The target is a phage-related protein from Pseudomonadota.

Target sequence: MPTNTLVVADVTVRQDSQGRFNLNDLHTAAGGLKKHQPSNWLRSEQAVDLIAELDIPGIPGVSRIRGRSGGTFVVKELVYAYAMWISPKFHLEVIRSYDRLATKGVAVHHTAAEDVLNDPLKYMGAILDQARELQVM

Starting minibinder sequence: SLEELEAALKRLKAQRAIYKIVKQIMLEDIEKEENPKNKKRGEEFLEALEKSHIEFMKDYLEEIRKEFLGQ

Predicted complex (target, then binder):
């Protein structure tokens, strides 16, 4: 298999030969909103400064590849930062995770989010389908 | 409105997709980790992150319920 991919939520996030992640694919997986275009984030002072901080000789944090299989490929730290930039809620999830570990530790059995959230998500989907049929406002 | 409900559900789907992608990246790092202490630290952080994600998703679903049901 010549292509490395990460498949999540019906969207493939491509990886390059160095294991860096295609930021354009992540953008698509996260809803593809125009305001969240990766180029907008990469031009921001925050992203520029973070990339400069990641500058380790011989290990580029960002790689741009032209062509049909191309895009902007970034190291995992920039994936996390981009995710936090497009989603303030995810950003808070990360902050609270750190605070929880710093103040309390983790003593709770791991419960997968899929096991807890799938039923509520199916319920919300059914509400949408019913609302479309009845034109509820 | 129906359009507002659709937008809210798309944002919720996006939030879940973001979390799942990050979780998978972290799981792969944990799998490759050879130092038992570092491996455990990664597992503990991921557990904390998942708990936070569940809490935020429940709050988000409640916000959508209130908006759609008028409460």
């Amino acid at each position: 298999m010549p292509t490395n991919t990460l498949v999540v939520a019906d969207v493939t996030v491509r990886q390059d030969s160095q294991g860096r992640f295609n930021l354009n694919d992540l953008h698509t997986a996260a809803g593809g909103l125009k305001k969240h275009q990766p180029s907008n984030w990469l031009r921001s002072e925050q992203a520029v400064d973070l990339i400069a901080e990641l500058d380790i000789p011989g290990i580029p944090g960002v790689s741009r590849i032209r062509g049909r299989s191309g895009g902007t490929f970034v190291v995992k730290e920039l994936v996390y930062a981009y995710a936090m930039w497009i989603s303030p809620k995810f950003h808070l999830e990360v902050i609270r995770s750190y605070d929880r570990l710093a103040t309390k530790g983790v003593a709770v059995h791991h419960t997968a989010a899929e096991d807890v959230l799938n039923d509520p998500l199916k319920y919300m989907g059914a509400i949408l389908d019913q609302a479309r049929e009845l034109q509820v406002m | 409105s129906l359009e507002e409900l659709e937008a809210a559900l798309k944002r919720l789907k996006a939030q879940r997709a973001i979390y799942k992608i990050v979780k998978q990246i972290m799981l792969e790092d944990i799998e490759k980790e050879e130092n038992p202490k570092n491996k455990k630290r990664g597992e503990e952080f991921l557990e904390a992150l998942e708990k936070s994600h569940i809490e935020f998703m429940k709050d988000y679903l409640e916000e959508i319920r209130k908006e759609f049901l008028g409460q």

None of these binders has been made or tested; all structures and effects on binding are computed predictions.

## Ala48Glu and Tyr60His

Mutant Ala48Glu/Tyr60His is predicted to bind about as well as the reference, which is the best design so far and here the starting sequence. On the binder's second helix, Glu48 adds salt bridges to target Arg100 and Lys104, while His60 touches target Lys89 as the tyrosine does. Elsewhere, binder Gln15 loses contact with target Ser87 and Phe90, perhaps offsetting any gain. Neither change is kept.

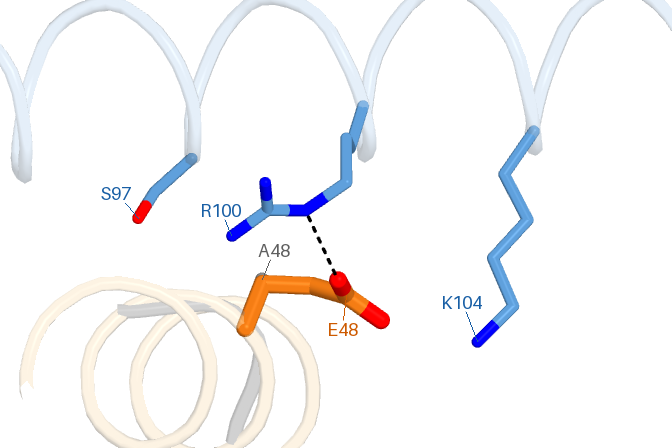
Ala48Glu beside target Ser97, Arg100 and Lys104, with the old side chain gray, the new one orange and target residues blue. In every panel, a dashed line is a polar contact in that particular model; the text goes by what most predictions agree on, which may be fewer bonds.

## Val22Met and Met26Leu

Introducing Val22Met and Met26Leu is expected to lower binding. In the first helix, Met22 retains the valine's contacts with target Tyr80 and Phe90 and adds Val79 and Ala83. However, Leu26 only grazes Tyr80, where methionine rests against it, and binder Ile25 loses that ring too. Poorer coverage of Tyr80 may be the cost, and the reference stands.

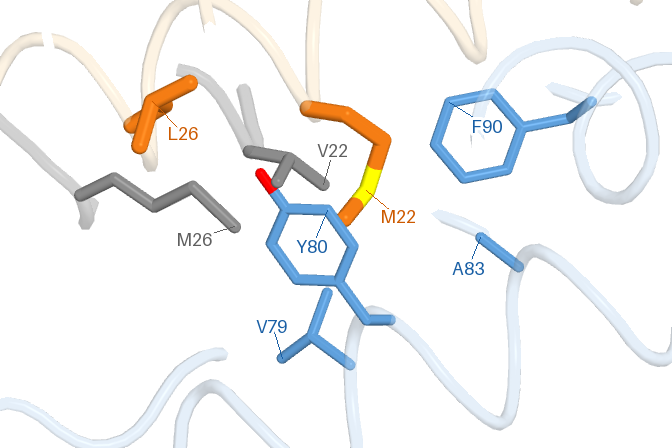
Val22Met and Met26Leu with target Val79, Tyr80, Ala83 and Phe90.

## Ala14Leu and Met26Val

The predicted affinity conferred by Ala14Leu and Met26Val trails the reference's by a wide margin, and both are discarded. No reliable bound arrangement emerges, so only the old contacts offer clues. Binder Ala14 lies against target Ala30, where leucine may not fit, and valine may be too short to replace Met26 against target Tyr80.

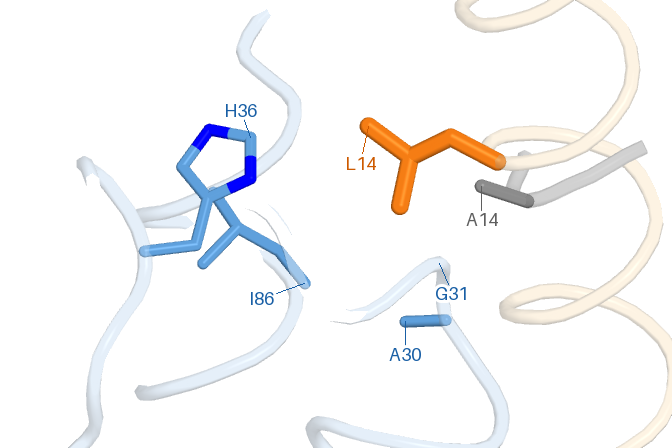
Ala14Leu near target Ala30, Gly31, His36 and Ile86.

## Val22Ile and Lys23Arg

Mutant Val22Ile/Lys23Arg behaves in the model much like the reference, which stays. Ile22 preserves valine's branched shape and its contacts with target Tyr80 and Phe90, while adding Ala83. Binder Lys23 only skims the target, and arginine finds no lasting partner. Both conservative changes appear tolerated.

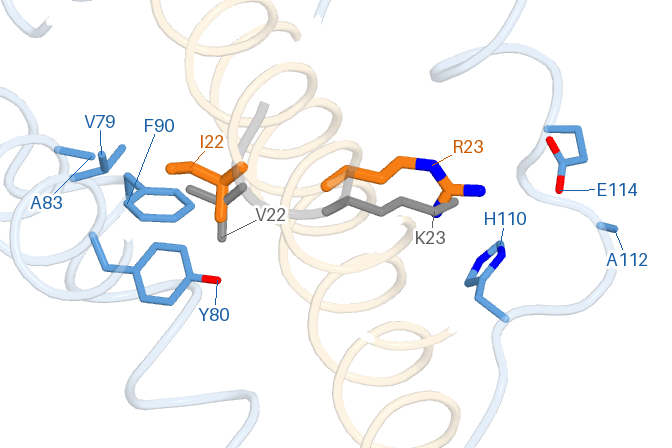
Val22Ile and Lys23Arg with target Tyr80, Ala83, Phe90, Ala112 and Glu114.

## Asp29Ile and Phe56Asn

Introducing Asp29Ile and Phe56Asn is predicted to weaken binding, so neither is retained. Ile29 still touches target Lys76 but cannot form aspartate's salt bridge. Asn56 hydrogen-bonds to target Glu93, yet gives up the phenylalanine's contacts with Leu92 and Arg96. Either the lost charge pair or the lost nonpolar surface could be responsible.

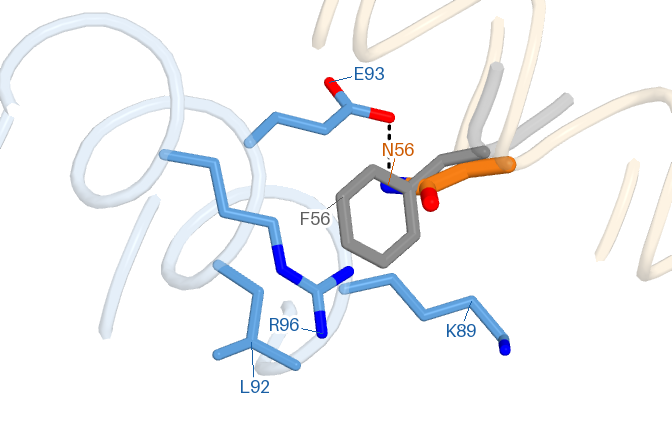
Phe56Asn beside target Lys89, Leu92, Glu93 and Arg96.

## Ile25Phe and Phe45His

The computed affinity with Ile25Phe and Phe45His falls far below that of the reference, which remains in place. The mutant cannot be positioned with confidence. In the reference, Ile25 nestles among target Phe21, Val79 and Tyr80, and Phe45 lies on target Ser97 and Leu101. A ring may overfill the first site, while polar histidine may suit the second poorly.

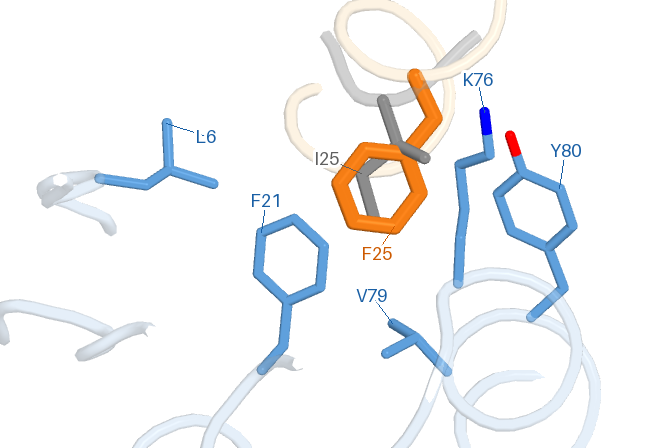
Ile25Phe among target Leu6, Phe21, Lys76, Val79 and Tyr80.

## Arg16Val and Lys58Leu

Mutant Arg16Val/Lys58Leu is predicted to be roughly equivalent to the reference and is not adopted. Val16 touches target Pro120 in place of the arginine's hydrogen bond to Asn118 and contact with Leu121. Leu58 settles against target Ala113 and Val116, a spot the lysine hardly reaches. The hydrogen bond seems dispensable, or else the added nonpolar contact compensates.

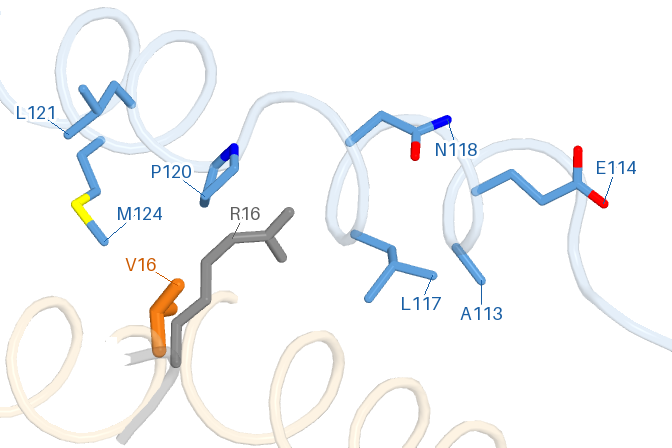
Arg16Val near target Asn118, Pro120 and Leu121.

## Leu5Phe and Leu49Ala

Introducing Leu5Phe and Leu49Ala is expected to reduce binding, leaving the reference unchanged. Phe5 keeps target Leu128 and adds Met124. Leu49, however, covers target Glu93, Val94 and Ser97, whereas alanine only brushes Ser97. The backbone hydrogen bonds from binder positions 48 and 49 to Ser97 also vanish, suggesting that leucine helps seat the second helix.

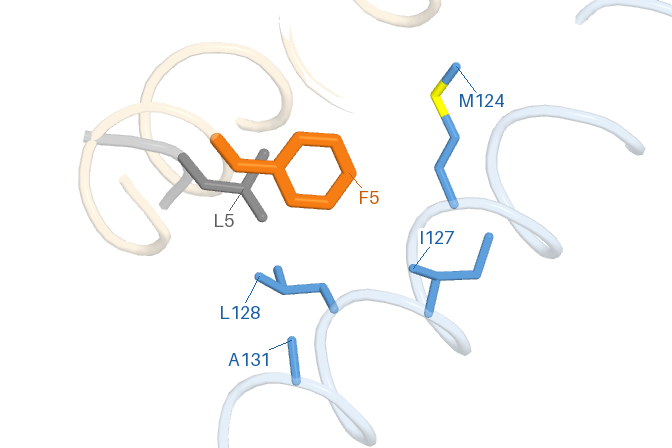
Leu5Phe beside target Met124, Ile127, Leu128 and Ala131.

## Arg16Tyr and Glu47Lys

The modelled affinity conferred by Arg16Tyr and Glu47Lys about equals the reference's, and neither is carried forward. Tyr16 hydrogen-bonds to target Asp119 instead of Asn118 and lies along Pro120 and Leu121. Binder position 47 makes only glancing contact with either charge. Position 16 thus appears to accept quite different side chains.

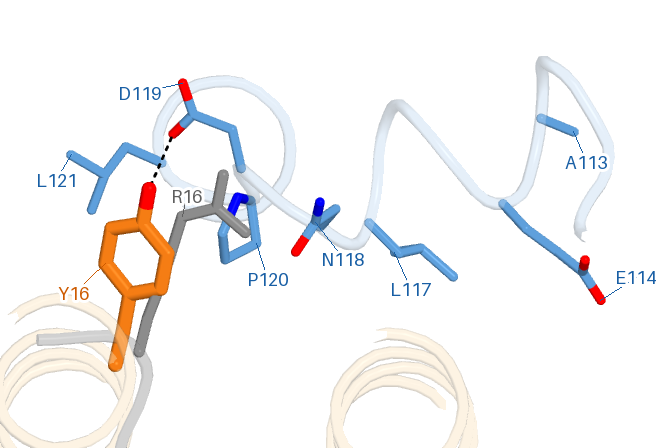
Arg16Tyr near target Asn118, Asp119, Pro120 and Leu121.

## Glu44Gln and Leu61Phe

Mutant Glu44Gln/Leu61Phe is predicted to match the reference, which is retained. Gln44 reaches target Val108, where glutamate makes little contact of any kind. Phe61 extends the leucine's contact with target Met124 to Leu117, Pro120 and Leu121, while binder Leu5 slips off target Leu128. Touching more residues does not necessarily improve a design.

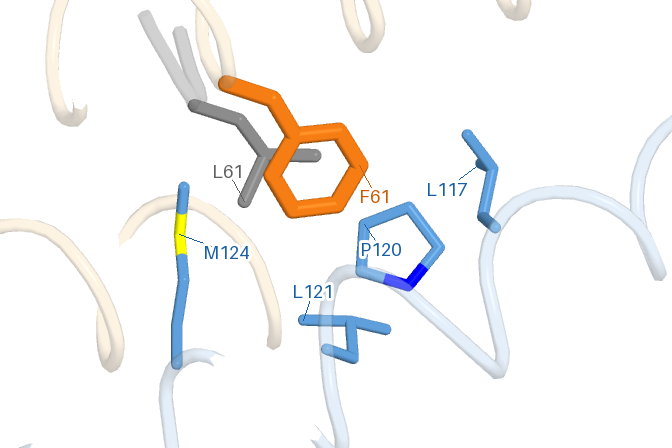
Leu61Phe against target Leu117, Pro120, Leu121 and Met124.

## Glu50Lys and Phe56Met

Introducing Glu50Lys and Phe56Met is predicted to raise binding, and this mutant becomes the reference. Lys50 gives up contact with target Ala112 and a hydrogen bond to the Ala113 backbone, but removes a negative charge near Glu114. Met56 retains target Leu92 and Glu93 and exchanges Arg96 for Lys89. Reduced repulsion or a better fit by flexible methionine could explain the gain.

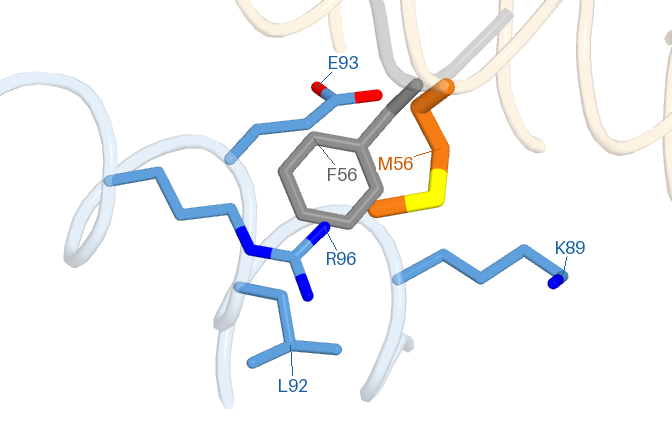
Phe56Met beside target Lys89, Leu92, Glu93 and Arg96.

## Glu47Lys and Lys50Glu

The expected affinity with Glu47Lys and Lys50Glu is level with that of the new reference, which stays. Lys47 loses the glutamate's contact with target Val106, and position 50 remains at the fringe of the interface. Restoring Glu50 without evident cost hints that Met56 matters more in the previous mutant, although the accompanying Lys47 prevents a clean comparison.

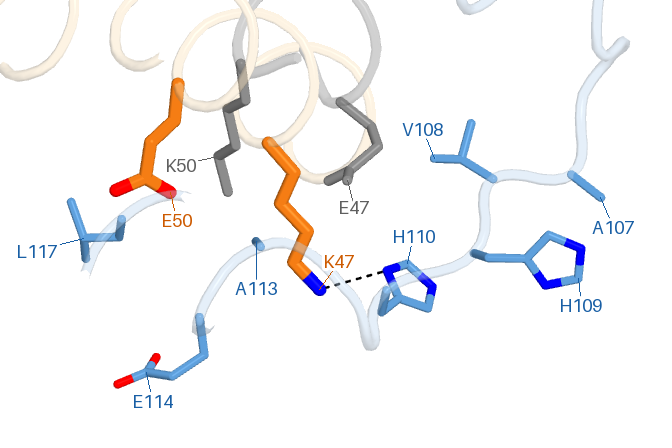
Glu47Lys and Lys50Glu near target Val108, His110, Ala113, Glu114 and Leu117.

## Leu9Ile and Tyr19Gly

Mutant Leu9Ile/Tyr19Gly behaves in the prediction as a compromised binder and is dropped. Ile9 touches target Met124 and Leu128 just as leucine does. Gly19 loses the tyrosine's contact with target Leu117, and binder Gln15 and Ile25 also shed contacts. Glycine tends to destabilize helices, making it the likelier cause, though the pair does not prove this.

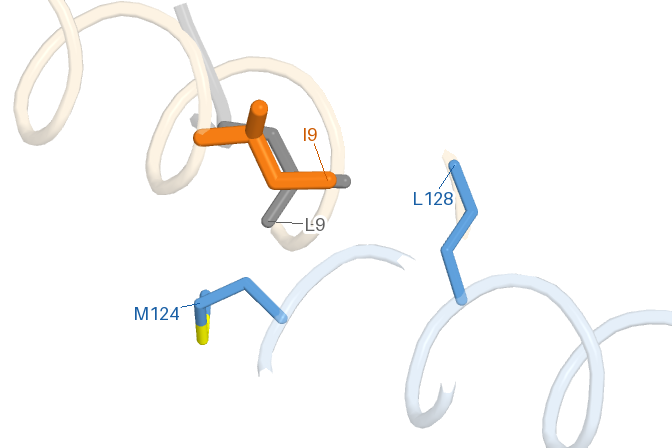
Leu9Ile against target Met124 and Leu128.

## Glu44Ala and Lys51Ile

Introducing Glu44Ala and Lys51Ile is expected to strengthen binding, and both join the reference. The contacts explain little: binder position 44 stays marginal, and Ile51 touches target Arg100 as lysine does. Plausibly, isoleucine lies along the arginine's hydrocarbon stem without bringing a second positive charge, while alanine favors the helix.

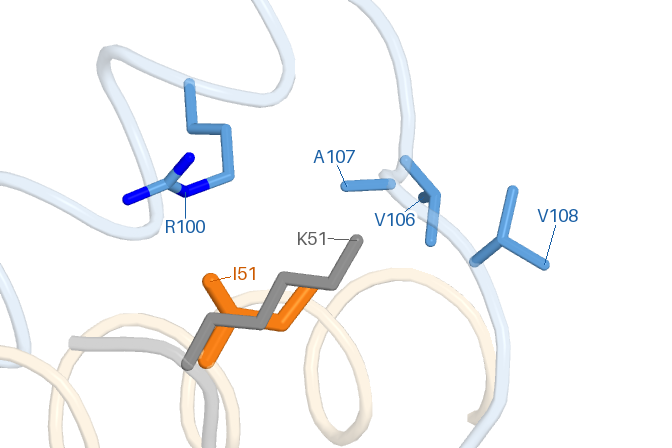
Lys51Ile near target Arg100, Val106, Ala107 and Val108.

## Asp29Lys and Lys50Phe

The predicted affinity conferred by Asp29Lys and Lys50Phe trails that of the reference, so both are set aside. Lys29 replaces the salt bridge to target Lys76 with a like-charge encounter. Phe50 moves from target Glu114 to Ala113 and Leu117, and binder Glu6 loses its salt bridge to target Arg132. Both mutants lacking Asp29 fare worse, which suggests its charge matters, although each carries a second change.

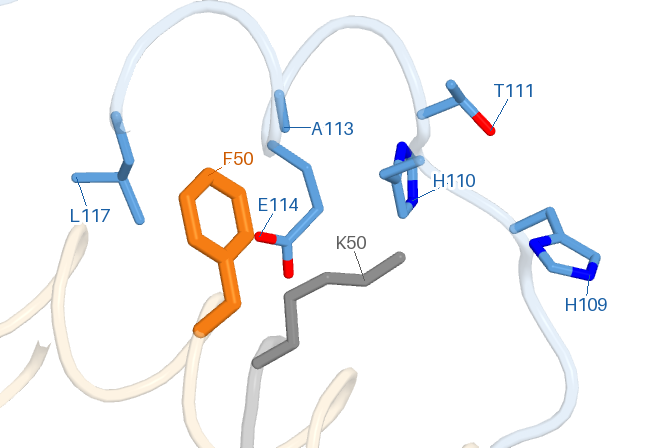
Lys50Phe near target Ala113, Glu114 and Leu117.

## Ile18Leu and Ser52Thr

Mutant Ile18Leu/Ser52Thr is modelled as an improved binder and becomes the reference. Leu18 keeps the isoleucine's contacts with target Ala30, Ile86 and Phe90 and also reaches Ala83. Thr52 preserves the serine's hydrogen bond to target Ser97, adds one to Arg100, and packs against Arg96 as well as Glu93. Either modest change may refine an existing fit.

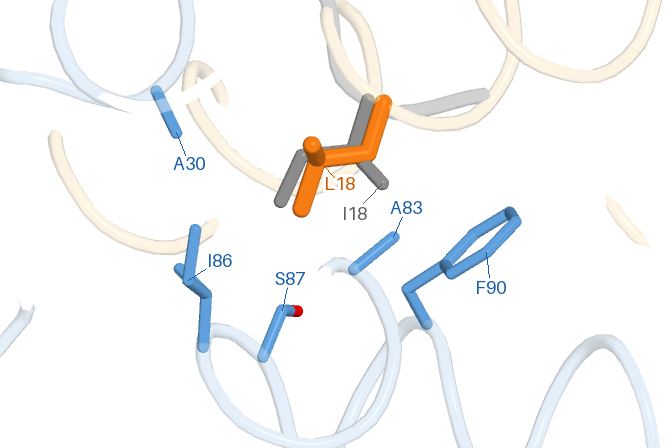
Ile18Leu among target Ala30, Ala83, Ile86, Ser87 and Phe90.

## The resulting design and what the target wants

The best design carries Ile18Leu, Glu44Ala, Glu50Lys, Lys51Ile, Ser52Thr and Phe56Met. It is predicted to bind far better than the start, with a confidently modelled interface.

Final sequence: SLEELEAALKRLKAQRALYKIVKQIMLEDIEKEENPKNKKRGEAFLEALKITHIEMMKDYLEEIRKEFLGQ

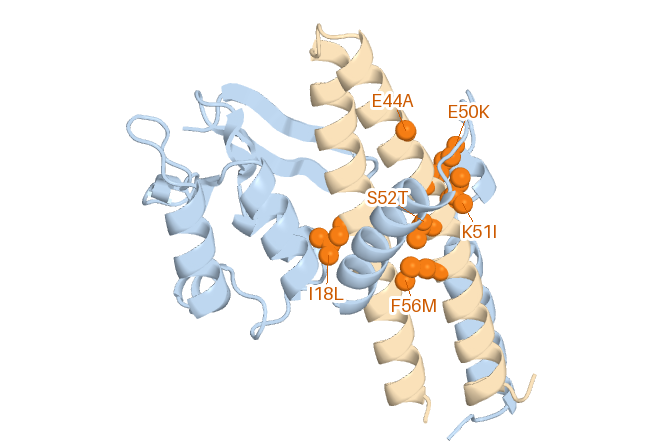
The final complex, with the target pale blue, the binder pale orange and side chains that differ from the start as orange spheres.

The predictions favor closely fitting nonpolar side chains on the binder's first helix: Leu18 against target Ala83, Ile86 and Phe90, valine or isoleucine at 22, and Ile25 and Met26 against target Tyr80. Binder Ala14 is best left small beside target Ala30, and Asp29 acidic opposite target Lys76. Binder Leu5, Leu9 and Leu61 cover the nonpolar stretch from target Pro120 to Leu128.

On the second helix, they favor Phe45 and Leu49 around target Ser97, uncharged Ile51 beside target Arg100, Thr52 hydrogen-bonding to both, and Met56 against target Leu92. Binder positions 16, 23 and 47 appear permissive.

Because changes come in pairs, individual contributions remain inferred. The predictions argue against added bulk at binder positions 14 and 25, stripping the side chain at 19 or 49, replacing Met26 with a branched residue, polar residues at 45 or 56, and positive charge facing target Lys76.